Engineer: The target is a DUF6916 domain-containing protein, possibly just one domain of it: MTAGHAGWSAAAGRPFRATAPDGTTHELVLSRVSDVTGSAGWVSYALSFTAAPDAQVGQQTYALTGPGIAEDVFLVPSGRSDDALTLDAVFTDRDEETP

The starting binder is a nanobody: EVQLVESGGGLVQPGRSLTLSCAASGSTLSGPIMGWYRQAPGKQRELVAAINDEISIVADSVKGRFTISRDNAKNSIYLQMNSLRPEDTALYYCARFIGSFSGVAYWGQGTQVTVSS

A model of the two together, with the target as the first chain:
Amino acid sequence: MTAGHAGWSAAAGRPFRATAPDGTTHELVLSRVSDVTGSAGWVSYALSFTAAPDAQVGQQTYALTGPGIAEDVFLVPSGRSDDALTLDAVFTDRDEETP
Amino acid sequence: EVQLVESGGGLVQPGRSLTLSCAASGSTLSGPIMGWYRQAPGKQRELVAAINDEISIVADSVKGRFTISRDNAKNSIYLQMNSLRPEDTALYYCARFIGSFSGVAYWGQGTQVTVSS
């Protein structure tokens, strides 16, 4: 099921479970949904998730499940601080998607 | 048909810099996300950085050392690689995405970067 920008925006701040291909699970929070960008019938947006700062999360496709969302998402670790590991995803969709 | 042509690879000493270029033909860069992957011998291909008009992502392993940029007038993206390390040795590929990062629609032929003393 594809959430689209509207679906991800509605879930901002909510918890997600990320399941790696080997079955390992991680707890994430959807911390940011960017504004939509793009043109010419295409739109792009970014998601940022946070995990525990010591989480062992690599660059790969995870099965994400959360409130009303179940979707495979490629996550890229993009930053680590004392407080959190940040993982980013980027989507490019057609802008005429109908709910 | 979209064609991607990489250039700028070479042999360099550790601590030095290189700039990779990728020129696109057959369509503009607008819309789909463009990016750089690399593959070292015996390793899986990994995303290094990606960009479109307003979004850029740089993988944690190279953050602070590599910068991706875009020049729409030249229909090109660039990867500025600073403070190069031997572990950056790899074949670097330009890619164009439709959908997610795993949905690469077009690959370039690759340009070799070798970092050794």

How does it sit?

Analyst: Across the target's strands. Numbering each chain sequentially, the binder's Ile33, Ile55 and Ile57 gather around target Val90, and its Asn52 hydrogen-bonds to target Ser44. Framework Leu47, Asp60 and Lys63 hold the target's Val76 to Ser78 stretch. In CDR3, Ile98 meets target Trp42, and Gly99 pairs backbones with target Thr92. All structures and outcomes here are computed, with no experimental confirmation.

Engineer: Does the variant with Ile55 to Asp and Phe101 to Ser outperform the start?

Analyst: No, it is predicted to underperform badly, with no reliable pose. Ile55 in CDR2 lay against target Ser44, Tyr45, Ala46 and Val90, while Phe101 in CDR3 grazed target Phe74. Burying a charge at 55 may be costly, but either replacement could be responsible.

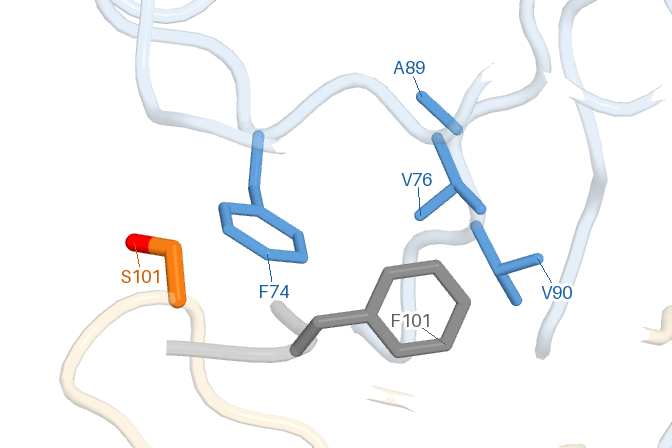
Phe101 to Ser, overlaid on the earlier pose, with the old side chain gray, the new orange, and target Phe74, Val76, Ala89 and Val90 blue. Dashes in these pictures mark polar contacts in a single prediction; the text follows the consensus of the predictions, so the two can differ.

Engineer: What is your verdict on Asn52 to Asp with Ser102 to Glu: help, hindrance or neither?

Analyst: A large predicted hindrance. Asn52 in CDR2 bonded to target Ser44, and Ser102 in CDR3 had no steady partner. Both replacements add negative charge, but without a dependable pose the cause stays open.

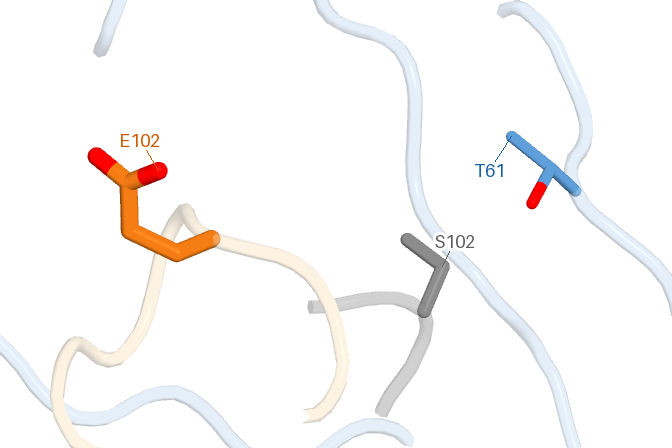
Ser102 to Glu, overlaid on the earlier pose near target Thr61.

Engineer: Do Asn52 to Arg and Glu54 to Arg together retain, exceed or fall short of the baseline's binding?

Analyst: They fall far short in the prediction. The original CDR2 residues met target Ser44 and Thr37. Two long, positive side chains may not fit there, though the variant cannot be placed with confidence.

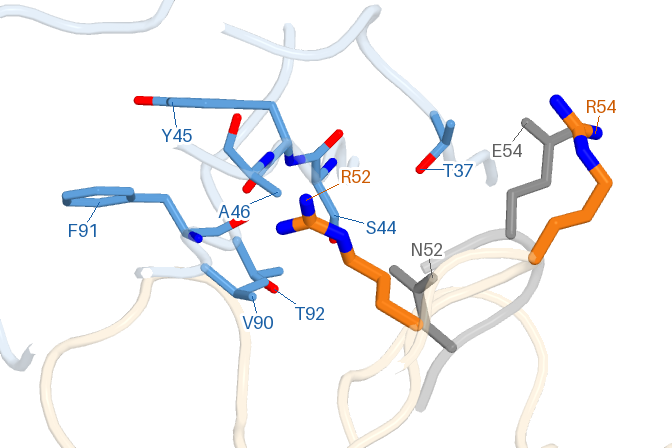
Asn52 to Arg and Glu54 to Arg, overlaid on the earlier pose near target Thr37 and Ser44.

Engineer: Does Ala59 to Val outperform the baseline?

Analyst: No, they are predicted to perform alike. This CDR2 alanine skimmed target Gln59, Val76 and Pro77. Valine rests against Val76, and binder Phe101 gains target Ala89, without evident benefit.

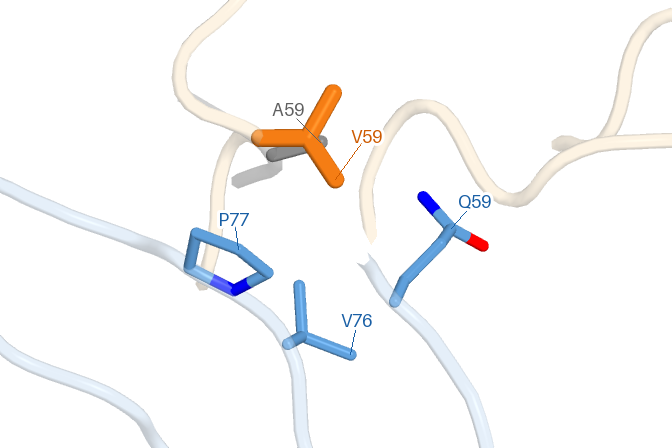
Ala59 to Val beside target Gln59, Val76 and Pro77.

Engineer: Is Ile57 to Leu with Ser102 to Leu a help or a hindrance?

Analyst: Neither, as modelled. Leu57 in CDR2 keeps target Asp88 and Val90 and adds Val76, while Leu102 reaches target Phe74. The extra nonpolar contact brings no clear gain, so the start remains the baseline.

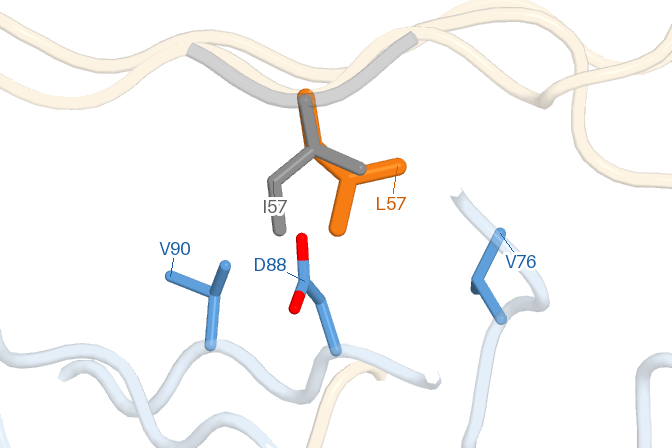
Ile57 to Leu beside target Val76, Asp88 and Val90.

Engineer: Determine how Ile57 to Leu with Ala59 to Phe compares with the baseline.

Analyst: Its predicted binding falls short, and its pose is uncertain. Leu57 was tolerated in the previous variant, so suspicion falls on Phe59. The space by target Val76 and Pro77 may admit valine but not a ring.

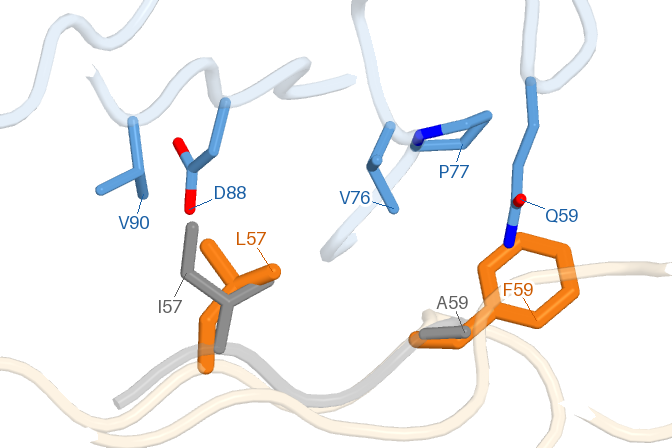
Ile57 to Leu and Ala59 to Phe, with target Gln59, Val76, Pro77 and Val90.

Engineer: Does Ile55 to Tyr outperform the baseline?

Analyst: Yes, it is predicted to, and it becomes the baseline. Tyrosine keeps target Tyr45 and Ala46, trades Ser44 and Val90 for Ser34, and hydrogen-bonds to the target's Asp35 backbone. The larger ring may cover this surface better. Elsewhere, binder Asn52 loses its hydrogen bond, and Gly31 replaces Gly99 in bonding to target Thr92.

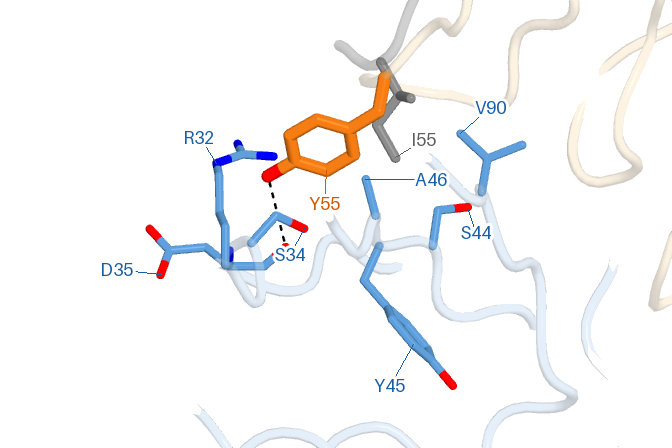
Ile55 to Tyr among target Ser34, Asp35, Tyr45 and Ala46.

Engineer: Your verdict on Ser100 to Gln with Phe101 to Leu?

Analyst: A large predicted help, and both CDR3 replacements carry forward. Ser100 only brushed target Thr92. Glutamine hydrogen-bonds to the backbone of target Asp72 and Phe74 and lies against Val73 and Phe91. Its amide can both donate and accept hydrogen bonds, which suits an exposed strand edge. Leu101 keeps the contacts with target Phe74 and Val90 that Phe101 had in the baseline, and binder Gly99 regains its backbone pairing. This variant alone cannot divide the credit.

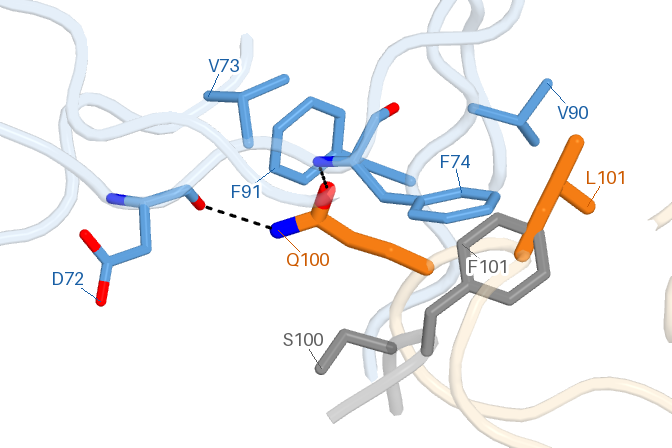
Ser100 to Gln and Phe101 to Leu, with target Asp72, Val73, Phe74, Val90 and Phe91.

Engineer: Does Gly99 to Arg retain, exceed or fall short of that binding?

Analyst: Retains it, by prediction. Arginine keeps the backbone bond to target Thr92 and adds salt bridges to Glu71 and Asp93. However, binder Leu47, Tyr55 and Ile98 lose nonpolar contacts, perhaps cancelling the gain. Glycine stays.

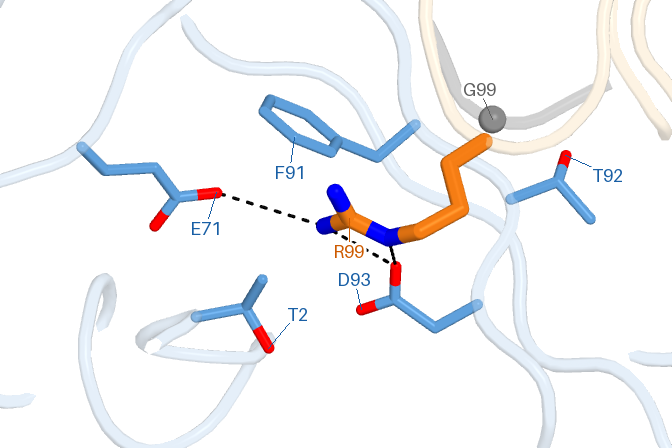
Gly99 to Arg near target Glu71, Thr92 and Asp93.

Engineer: Does Tyr55 to Phe outperform the baseline?

Analyst: No, their computed binding is alike. In this baseline, Tyr55 hydrogen-bonds to target Ser44 and covers Ala46 and Val90. Phenylalanine touches the same residues without the bond, suggesting that the ring matters more than the hydroxyl. Tyrosine stays.

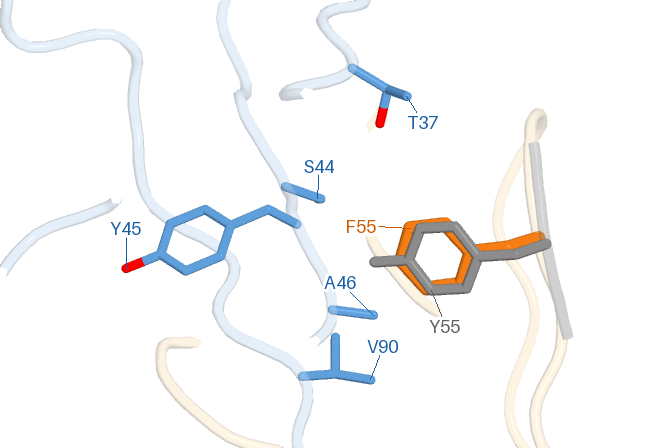
Tyr55 to Phe beside target Ser44, Ala46 and Val90.

Engineer: Is Gln100 to Leu a help, a hindrance or neither?

Analyst: A large predicted hindrance. Leucine's side chain cannot hydrogen-bond to the backbone of target Asp72 and Phe74, and it finds no lasting contact. Binder Gly99 also loses target Thr92, and binder Ile98 loses target Trp42. This isolates Gln100 as important, probably through its amide.

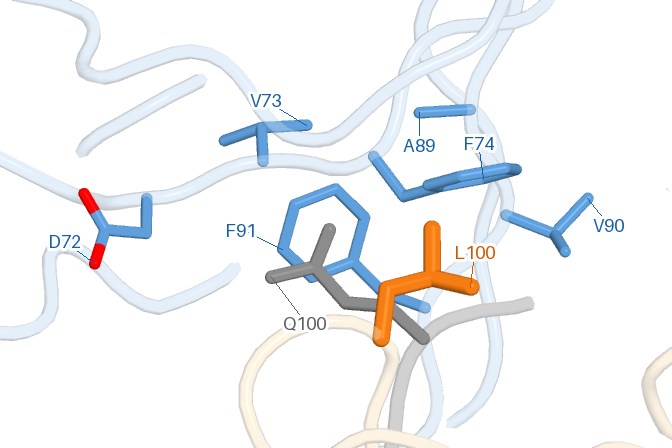
Gln100 to Leu near target Asp72, Val73, Phe74 and Phe91.

Engineer: Determine where Ser102 to Trp stands against the baseline.

Analyst: It is predicted to fall short. Serine already touches target Phe74. Tryptophan adds target Thr61, but binder Tyr55 comes off target Val90. Tolerated variants lose that contact too, so the contacts do not explain the drop.

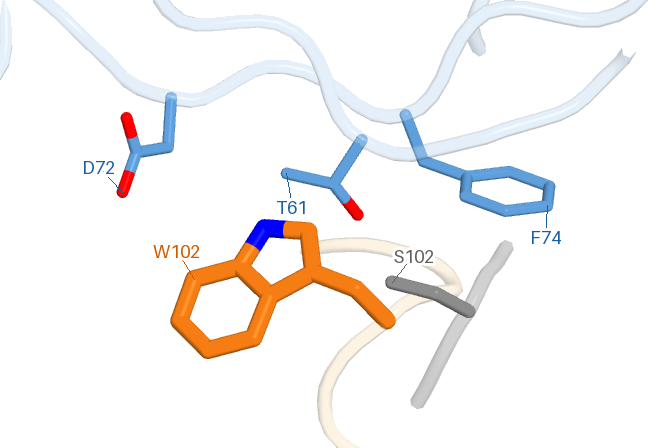
Ser102 to Trp beside target Thr61, Asp72 and Phe74.

Engineer: Does Val58 to Gln with Leu101 to Phe outperform the baseline?

Analyst: No, it underperforms by a wide predicted margin. Position 58 in CDR2 stays at the fringe of target Pro77 and Ser78, and Phe101 meets target Phe74 and Val90 as leucine did. Yet binder Ile98 and Gly99 lose their holds on target Trp42 and Thr92. The ring may displace CDR3, though Gln58 could also be responsible.

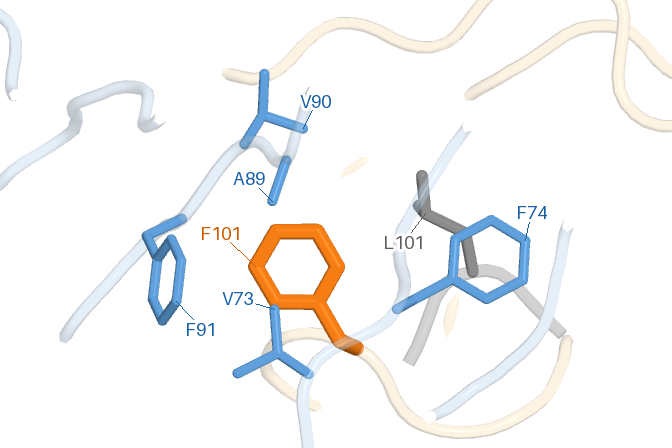
Leu101 to Phe near target Phe74 and Val90, with the old binder overlaid on the new pose.

Engineer: Your verdict on Ser30 to Arg with Gly99 to Arg?

Analyst: Neither help nor hindrance, as computed. Arg30 in CDR1 hydrogen-bonds to target Ser39, which serine hardly reached, and Arg99 again bridges to target Glu71 and Asp93. The same nonpolar contacts disappear as with Arg99 alone, and neither replacement is kept.

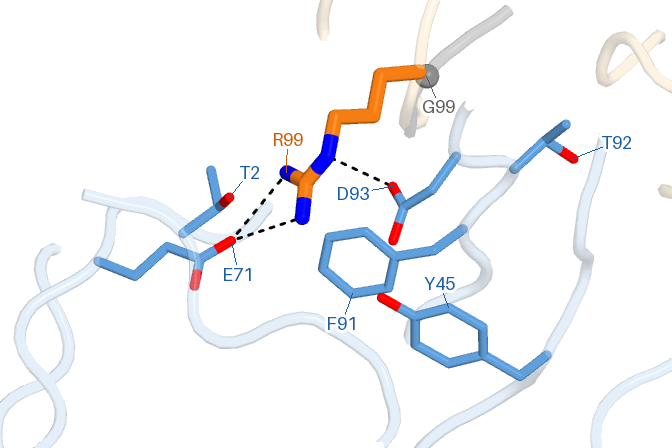
Gly99 to Arg with target Glu71, Phe91, Thr92 and Asp93.

Engineer: Does Asn52 to Thr retain, exceed or fall short of the baseline's binding?

Analyst: It is expected to retain it. Asn52 now only grazes target Thr37 and Ser44, so there seems little to lose. Threonine grazes Ser44 too, and binder Asp53 gains a hydrogen bond to target Ser39.

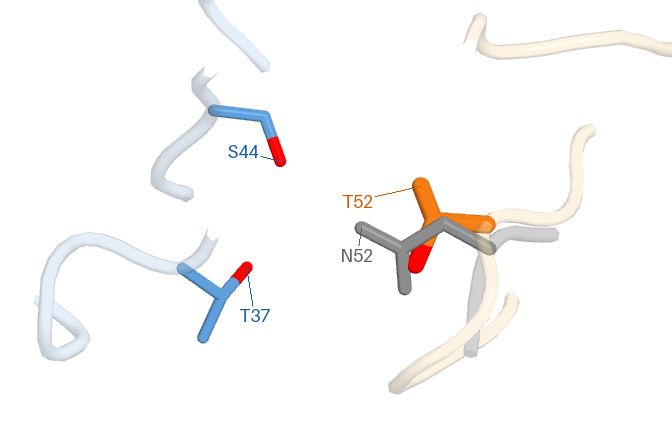
Asn52 to Thr near target Thr37 and Ser44.

Engineer: Does Ser102 to Ala outperform the baseline?

Analyst: No, they are predicted to perform alike. Both rest on target Phe74, so the serine hydroxyl appears dispensable.

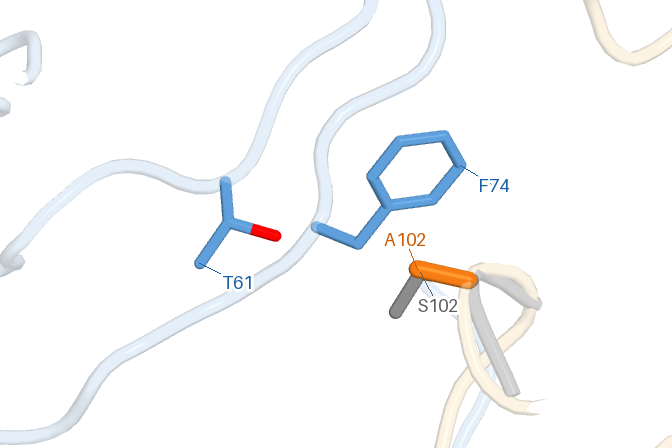
Ser102 to Ala beside target Thr61 and Phe74.

Engineer: Which design is best overall?

Analyst: The one carrying Ile55 to Tyr, Ser100 to Gln and Phe101 to Leu. Its predicted binding is far better than the start's, with moderate confidence in the interface: EVQLVESGGGLVQPGRSLTLSCAASGSTLSGPIMGWYRQAPGKQRELVAAINDEYSIVADSVKGRFTISRDNAKNSIYLQMNSLRPEDTALYYCARFIGQLSGVAYWGQGTQVTVSS

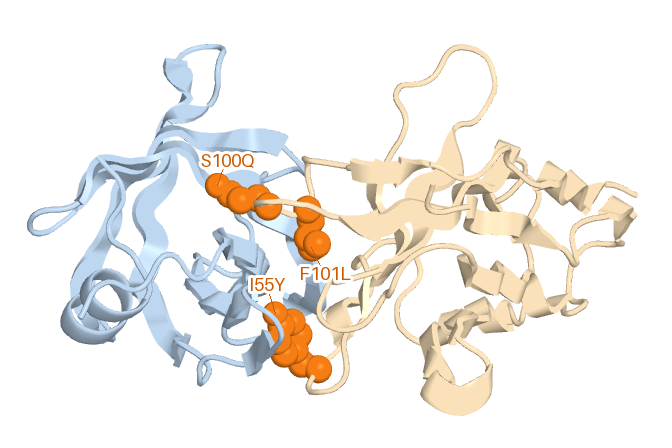
The final complex, target pale blue and binder pale orange, with Tyr55, Gln100 and Leu101 as orange spheres.

Engineer: What does this target want from a binder?

Analyst: The predictions favor a glutamine at 100 to bond with the backbone of target Asp72 and Phe74, and an aromatic ring at 55 over target Ala46. They favor aliphatic side chains at 33, 57 and 101 around target Val90, though Leu101 is never isolated and Ile33 never varied. Binder Leu47, Asp60, Lys63 and Gly99 supply hydrogen bonds involving backbone, and Ile98 covers target Trp42.

They disfavor leucine at 100, tryptophan at 102 and probably a ring at 59. New charges around 52 to 55 look risky, although that evidence comes only from paired replacements. Extra contacts, even salt bridges, do not by themselves improve predicted binding.